# Side-chain replacements in a nanobody against FliJ

Target, flagellar FliJ protein from Gammaproteobacteria: MSSLALSKEQRNQVYAVLDEARPVLRNLHLEMGDNRRALMQLSLAAEKYSQQLNELATKQAELKKNLIVKIGDVKSQAFALLDEQQQASFLNRQEDFRQGPFWNRPEHRRSCW

Starting nanobody: EVQLQESGGGLVQAGGSLRLSCAASGRTSSILVMGWFRQAPGKEREFVAEIRWISGRTYYADSVKGRFTISRDNAKNTVYLQMNSLKPEDTAVYYCAAALVFDPDNPYWGQGTQVTVSS

Co-folded model of the target and the binder:
């Protein structure tokens, strides 16, 4: 993170992206918390238990999807603010954390397992 | 765009040594990994060795482990292959390869350098 020597303008632009995203992310977290509480409070004795369970589970999945997509959008916007050299450095460090060979990879499927 | 120029090939007796060099030019700041492949007549090109550009981590084909060493000089954008204890079966055209972070599945290749190991 700190190795990407961001300019003052780039830092301000990143802050603007984060500031715009912050209330959306906060609301998603609050909604997921509320929905989780509703799931925990759902009674097995409820007449429409299966229907209510399905509705709450579907809502939780949609909220999680929206959170994942929003975080991805924020990362994509921040990455686009970097110049080519900064982008290459970031991607290189990201690939370096992946263990194992780049070209000499075993890709055999074992019939046993 | 990256251009790769190999050098150091030649004829050597079995048991001997050679050192190959590959100089990269062009968009070298984007290099992720460099390596060596080889192709003997009538055979498919096979992996020999690779080195991660930033970390320096190396990997080798089983057939060359303990005999070949890959290294790099990032200041010169050059990768080296030290080949020791050469065998006639090491005879091949050796190709330098580089993969860039932005399109890693489409590596760049050098023209190749011939290594011939006589018995």
């Amino acid at each position: 993170m700190s190795s990407l020597a961001l300019s003052k303008e780039q830092r301000n632009q990143v802050y603007a992206v984060l500031d715009e995203a912050r209330p959306v992310l906060r609301n998603l977290h609050l909604e997921m918390g509320d929905n989780r509480r509703a799931l925990m409070q759902l009674s097995l004795a409820a007449e429409k238990y299966s229907q209510q369970l399905n509705e709450l589970a579907t809502k939780q999945a949609e909220l999680k999807k929206n959170l994942i997509v929003k975080i991805g959008d924020v990362k994509s916007q921040a990455f686009a603010l970097l110049d080519e050299q900064q982008q290459a450095s970031f991607l290189n460090r990201q690939e370096d954390f992946r263990q194992g060979p780049f070209w000499n990879r075993p890709e055999h499927r074992r019939s046993c397992w | 765009e990256v251009q790769l120029q190999e050098s150091g090939g030649g004829l050597v007796q079995a048991g001997g040594s050679l050192r190959l060099s590959c100089a990269a030019s062009g968009r070298t700041s984007s290099i992720l990994v460099m390596g060596w492949f080889r192709q003997a007549p009538g055979k498919e090109r096979e992996f020999v060795a690779e080195i991660r550009w930033i970390s320096g981590r190396t990997y080798y084909a089983d057939s060359v482990k303990g005999r070949f060493t890959i290294s790099r000089d990032n200041a010169k954008n050059t990768v080296y292959l030290q080949m020791n204890s050469l065998k006639p079966e090491d005879t091949a055209v050796y190709y330098c390869a580089a993969a860039l972070v932005f399109d890693p599945d489409n590596p760049y290749w050098g023209q190749g350098t011939q290594v011939t190991v006589s018995s």

In the starting model, the binder gripped the target loop from Gly100 to Asn104, surrounding target Trp103, while CDR1 and CDR3 lay against the stretch from target Glu84 to Glu95. Residues are numbered sequentially along each chain, without an antibody scheme. All structures and binding outcomes here were computed, and none was tested experimentally.

## 1. Arg52 to Gly

Carrying Arg52 to Gly, the binder was predicted to attach less firmly, so the starting design remained the running best. This CDR2 arginine had hydrogen-bonded to the backbone of target Glu95 and Gly100. Glycine has no side chain to bridge them, which may explain why the variant could not be placed reliably.

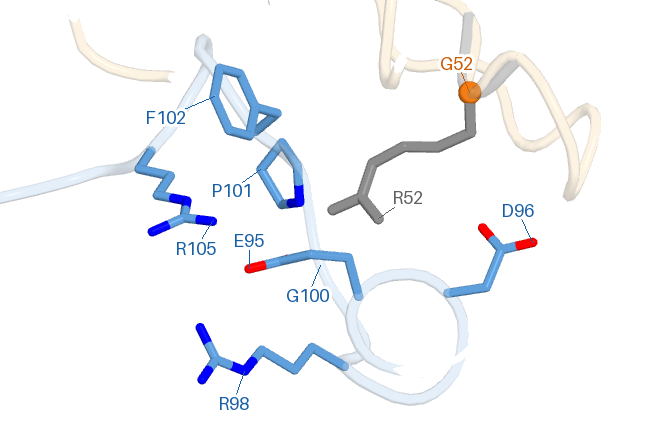
Arg52 to Gly laid onto the earlier pose near target Glu95 and Gly100, with the old side chain gray, the new residue orange and the target blue. Only one of the repeated predictions is pictured each time, with dashes for its possible hydrogen bonds; some don't hold up in repeat predictions, and the text doesn't count them.

## 2. Ile31 to Phe, Arg52 to Gln, Phe102 to Tyr

These three replacements had an unfavorable predicted effect and were dropped. Binder Ile31 had made a backbone hydrogen bond to target Asn92, and binder Phe102 had rested on target Glu84, Gln87, Ala88 and Leu91. The new arrangement was uncertain, but the shorter, uncharged glutamine may have been unable to supply arginine's bonds.

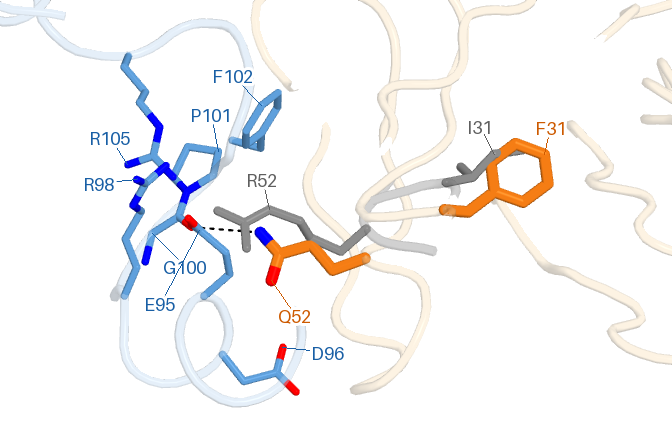
Arg52 to Gln and Ile31 to Phe, with target Glu95, Gly100 and Phe102.

## 3. Val101 to Ser, Pro104 to Ile

The variant with Val101 to Ser and Pro104 to Ile lost predicted affinity and was set aside. In CDR3, the valine had contacted target Ala88, Leu91 and Asn92, and the proline target Phe102. Serine offers less nonpolar surface, a possible cause, though no clear pose emerged and neither replacement was tested alone.

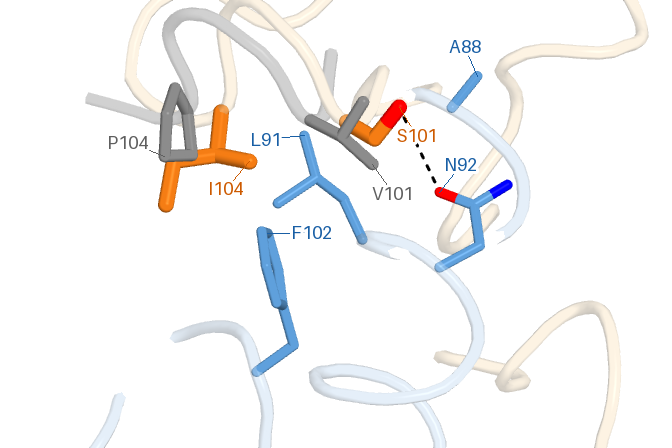
Val101 to Ser and Pro104 to Ile, with target Ala88, Leu91, Asn92 and Phe102.

## 4. Glu50 to Leu

With Glu50 to Leu, the binder was expected to hold less firmly, and glutamate stayed. This CDR2 residue had lain against target Pro101, Phe102 and Trp103, hydrogen-bonding to the backbone of the latter two. Leucine cannot accept those bonds, which probably contributed to its unsettled model.

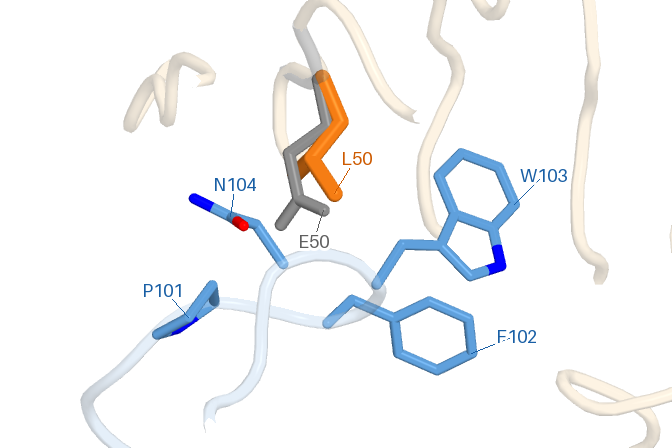
Glu50 to Leu laid onto the earlier pose beside target Pro101, Phe102 and Trp103.

## 5. Glu50 to Val

The computed effect of Glu50 to Val was unfavorable, and it was discarded. Valine is shorter than leucine and equally nonpolar, and it too gave no dependable pose. Together, the two results suggested that the target loop needed a hydrogen-bond acceptor here.

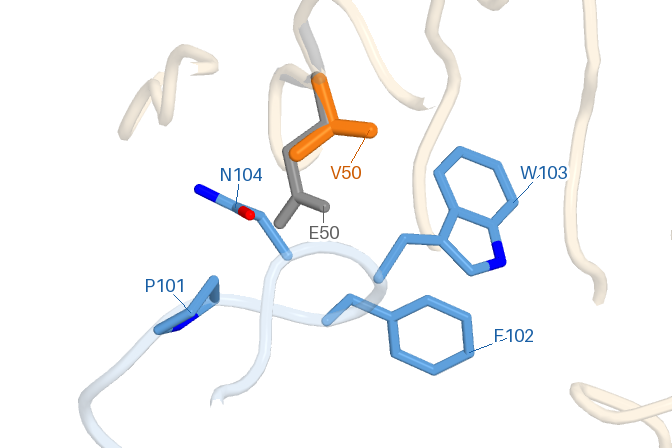
Glu50 to Val laid onto the earlier pose beside target Pro101, Phe102 and Trp103.

## 6. Phe102 to Tyr

The Phe102 to Tyr variant roughly kept its predicted affinity, leaving the running best unchanged. Tyrosine preserves the ring that had met target Ala88 and Leu91, although its own contacts could not be established. This pointed toward positions 31 or 52 as the source of the loss in step 2.

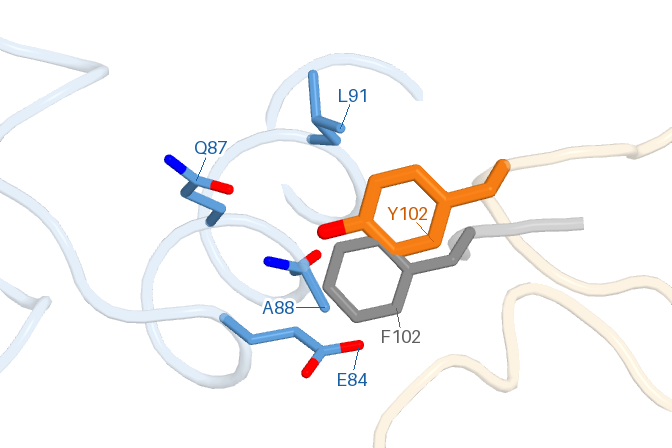
Binder Phe102 to Tyr, with target Glu84, Gln87, Ala88 and Leu91.

## 7. Ser29 to Thr

Carrying Ser29 to Thr, the binder was predicted to attach about as firmly, and the replacement was not retained. The CDR1 serine had only grazed target Ala88, so an added methyl group plausibly mattered little. The variant's placement was uncertain.

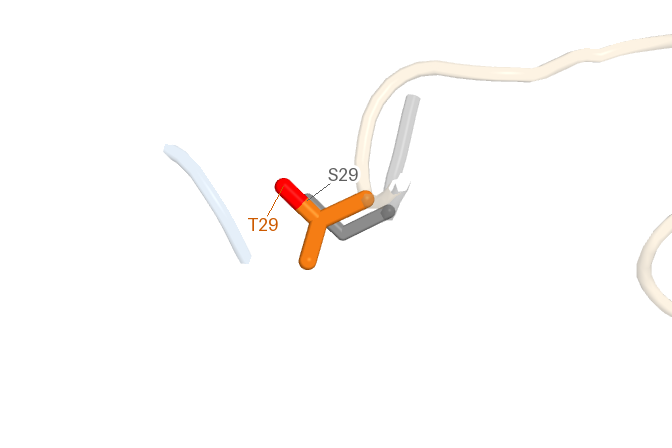
Ser29 to Thr, with no target residue near enough to draw.

## 8. Met34 to Tyr, Gly35 to Asn, Phe102 to Met

This combination was unfavorable for modelled binding and went no further. Binder Met34 and Gly35 had been at the fringe of target Trp103. Larger residues there may have caused crowding, while methionine removed the ring facing target Leu91. Without a trustworthy pose, the cause remained open.

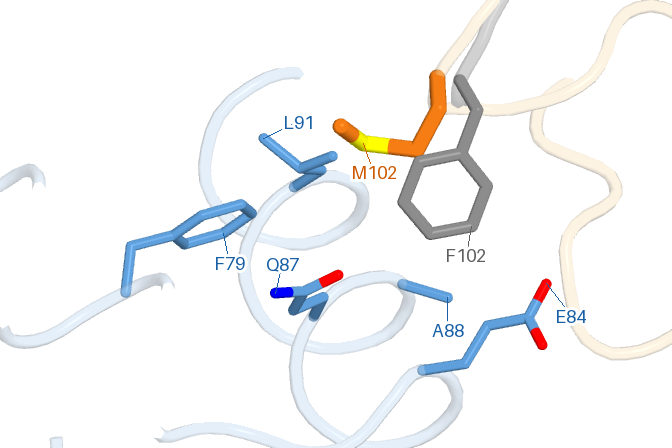
Binder Phe102 to Met laid onto the earlier pose near target Gln87, Ala88 and Leu91.

## 9. Ser30 to Thr, Ala98 to Leu

The variant with Ser30 to Thr and Ala98 to Leu approximately kept its computed affinity and was not adopted. Binder Thr30 settled against target Ala88, which serine had only brushed, while Leu98, like alanine, scarcely reached target Trp103. The gain may have been offset by two lost contacts: binder Ile31's bond to target Asn92 and binder Ala99's packing against Trp103.

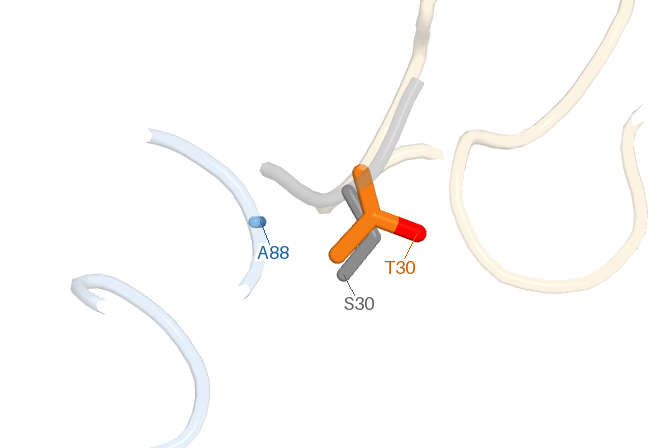
Ser30 to Thr beside target Ala88.

## 10. Glu50 to Trp, Ala99 to Glu, Phe102 to His

With these three replacements, the binder was predicted to attach less firmly, and none was kept. Tryptophan removed the carboxylate at position 50, glutamate put a charge where alanine had touched target Phe102 and Trp103, and histidine made the ring facing target Leu91 more polar. The pose was unresolved, and any of them could have contributed.

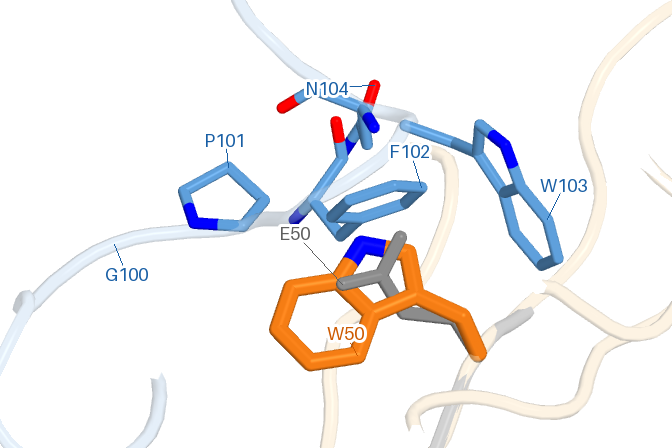
Glu50 to Trp laid onto the earlier pose near target Pro101, Phe102 and Trp103.

## 11. Ile31 to Thr, Leu32 to Tyr, Pro107 to Thr

The predicted effect of this trio was unfavorable, so the running best stood. Binder Leu32 had fitted against target Asn92, Glu95 and Phe102, whereas Pro107 had hardly reached target Trp103. Tyrosine may have suited the leucine's space poorly, but the model was too uncertain to show this.

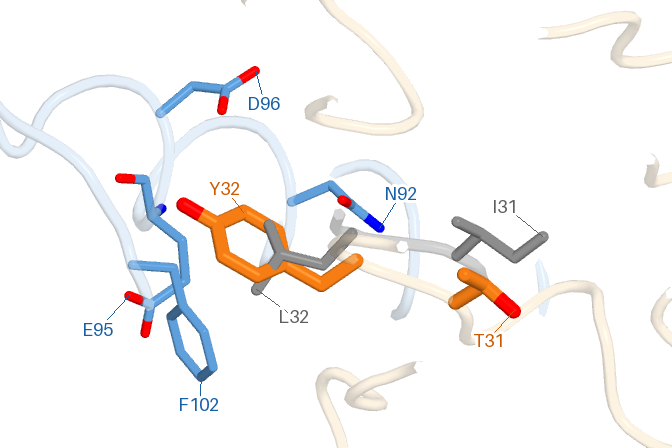
Leu32 to Tyr and Ile31 to Thr, with target Asn92, Glu95 and Phe102.

## 12. Ile31 to Arg, Leu32 to Ala

The variant with Ile31 to Arg and Leu32 to Ala lost predicted affinity and was dropped. No reliable pose was found, but alanine would offer target Phe102 less surface than leucine had. Every variant altering position 32 also altered position 31, so their roles could not be separated.

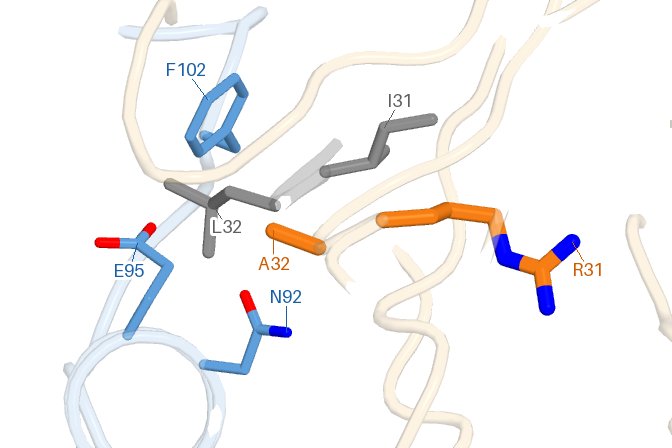
Leu32 to Ala and Ile31 to Arg, with target Asn92, Glu95 and Phe102.

## 13. Tyr59 to Phe, Val101 to Trp

Carrying Tyr59 to Phe and Val101 to Trp, the binder was predicted to attach more firmly and became the running best. Binder Phe59, in CDR2, still covered target Gly100 and Pro101 but lacked tyrosine's hydrogen bond to Gly100. The pose shifted, and binder Trp101 met target Lys75, Ala78 and Phe90 in place of valine's partners Ala88, Leu91 and Asn92. A broad indole ring plausibly suited these nonpolar surfaces, including the lysine's hydrocarbon stem.

Binder Arg27 traded its salt bridge with target Glu84 for one with Asp19 and leaned on target Tyr15, which also hydrogen-bonded to the backbone of binder Glu1. Binder Ile31 lost its bond to target Asn92, and Leu32 left target Glu95. The gain could not be assigned to either replacement alone.

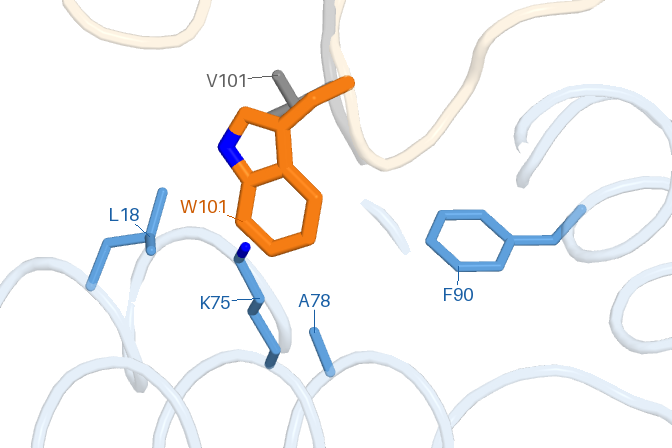
Val101 to Trp, with the old binder laid onto the new pose near target Lys75, Ala78 and Phe90.

## 14. Ile54 to Arg, Pro104 to Leu, Pro107 to Ile

These replacements had a favorable computed effect, and all three were carried forward. Binder Leu104 kept proline's contacts with target Arg93 and Phe102 and added Phe90 and Gln94. Binder Ile107 packed against target Trp103, which proline had only skimmed. Neither residue at position 54 touched the target steadily.

Elsewhere, binder Glu1 gained a salt bridge with target Arg11, while binder Leu32 and Ala99 left target Phe102, and Ala99 also left Trp103. The added nonpolar packing in CDR3 probably outweighed those losses. Isoleucine at 104 had accompanied a loss in step 3, but with another partner replacement and before the pose shifted.

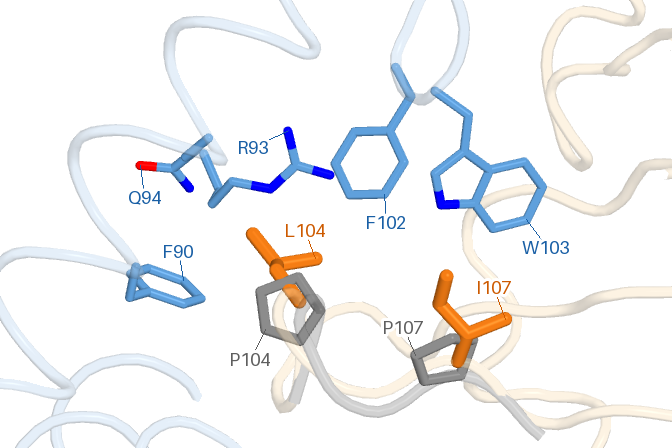
Pro104 to Leu and Pro107 to Ile, with target Phe90, Arg93, Gln94, Phe102 and Trp103.

## 15. Arg52 to Asn, Phe59 to Asp

The variant with Arg52 to Asn and Phe59 to Asp lost predicted affinity and was not kept. Asparagine still touched target Phe97 but lacked the bonds arginine now made to the backbone of Phe97 and Gly100. Aspartate kept target Pro101, left Gly100 and hydrogen-bonded to target Asn104.

Binder Leu32, Val33 and Glu50 each gained a contact, but binder Glu1 lost its salt bridge, Asp103 its bond to target Leu6, and Leu104 its contact with target Gln94. As in earlier steps, losing arginine's reach was a plausible cause.

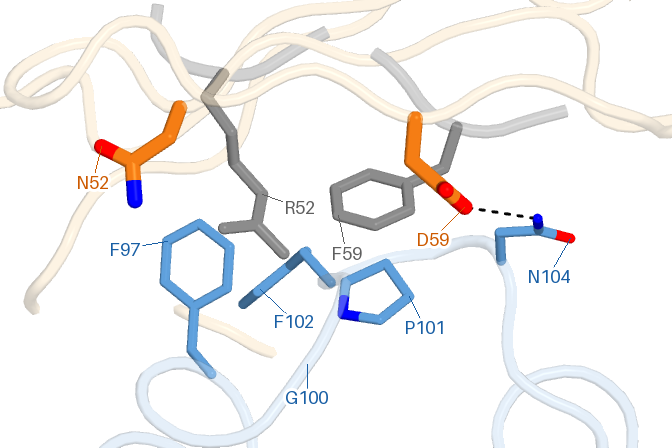
Arg52 to Asn and Phe59 to Asp, with target Phe97, Gly100, Pro101 and Asn104.

## 16. Val33 to Leu

With Val33 to Leu, the binder was expected to hold more firmly, making this the running best. The CDR1 valine had contacted target Phe102 and Trp103. Leucine kept both and also reached target Phe97, so its extra length apparently filled this aromatic cluster better.

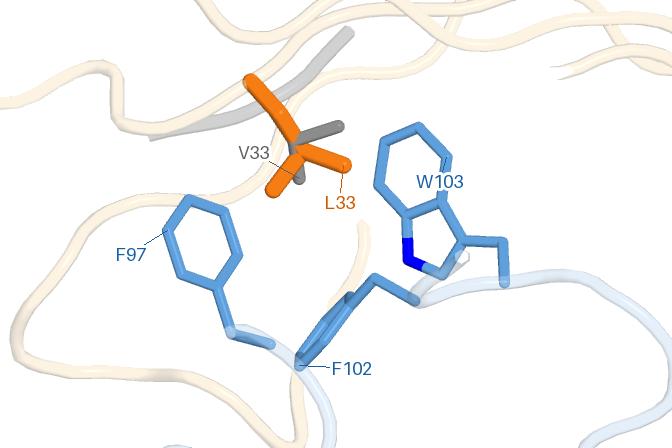
Val33 to Leu among target Phe97, Phe102 and Trp103.

## 17. Gly35 to Arg, Arg52 to Phe, Asp103 to Trp

The predicted effect of this set was strongly unfavorable, and it was discarded. Phenylalanine could not make arginine's backbone bonds, and tryptophan removed the aspartate that had bonded to the backbone of target Leu6. Arginine at 35 added bulk and charge near target Trp103. Each was a possible cause, and no credible pose emerged to distinguish them.

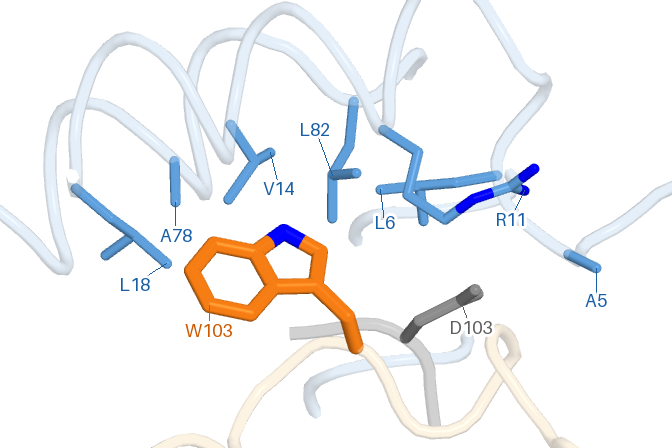
Binder Asp103 to Trp laid onto the earlier pose near target Ala5, Leu6 and Arg11.

## 18. Phe102 to Val

The Phe102 to Val variant lost a great deal of predicted affinity, so phenylalanine stayed. In the shifted pose, this ring had nestled against target Leu6, Arg11, Val14 and Tyr15. Valine was probably too small to span them, and the variant had no settled placement. Tyrosine, tolerated before the shift, had preserved the ring.

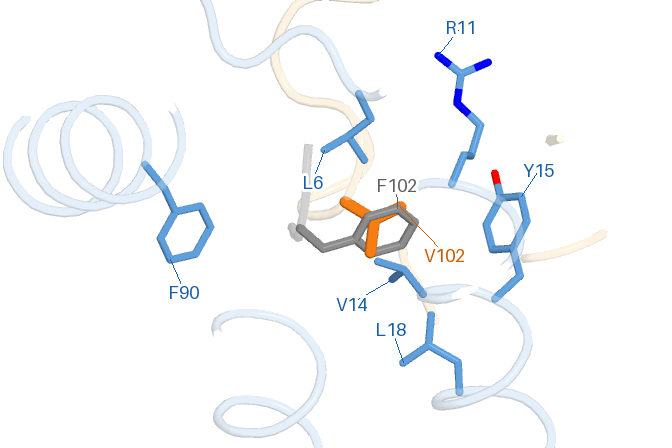
Binder Phe102 to Val near target Leu6, Arg11, Val14 and Tyr15.

## Overall best design and what the predictions favored

The overall best, from step 16, had this sequence: EVQLQESGGGLVQAGGSLRLSCAASGRTSSILLMGWFRQAPGKEREFVAEIRWRSGRTFYADSVKGRFTISRDNAKNTVYLQMNSLKPEDTAVYYCAAALWFDLDNIYWGQGTQVTVSS

It carried Leu33, Arg54, Phe59, Trp101, Leu104 and Ile107. Its predicted binding was far better than the start's, though the interface was modelled with only moderate confidence.

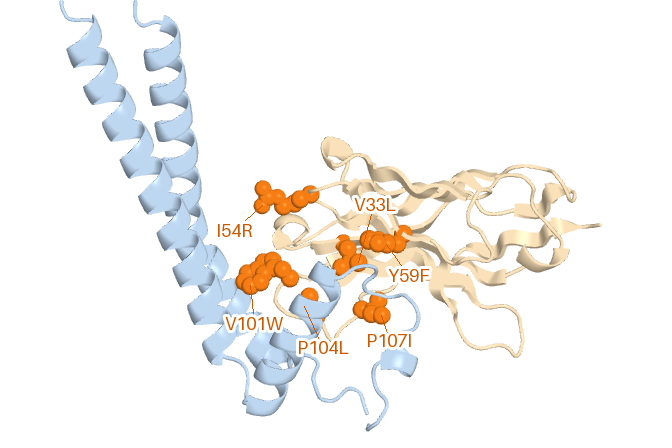
The final complex, with the target pale blue, the binder pale orange and side chains differing from the start as orange spheres.

The predictions favored nonpolar packing around target Phe97, Phe102 and Trp103, supplied by binder Leu33, Leu104 and Ile107 alongside framework Phe37 and Phe47. They also favored an acceptor such as binder Glu50 and a long donor such as Arg52, both bonding to the target backbone. Every variant replacing either was predicted to bind less well.

On the helices, the models favored large aromatic side chains: binder Phe102 against target Val14 and Tyr15 and, less certainly, Trp101 against target Lys75 and Ala78. Binder Asp103 bonded to the backbone of target Leu6, and binder Glu1 and Arg27 paired with target Arg11 and Asp19, although none of these was tested alone.

The changes to avoid, according to the predictions, were nonpolar residues at binder position 50, loss of arginine at 52 and a small side chain at 102. Enlarging Gly35 was also suspect, though it was tried only in combinations.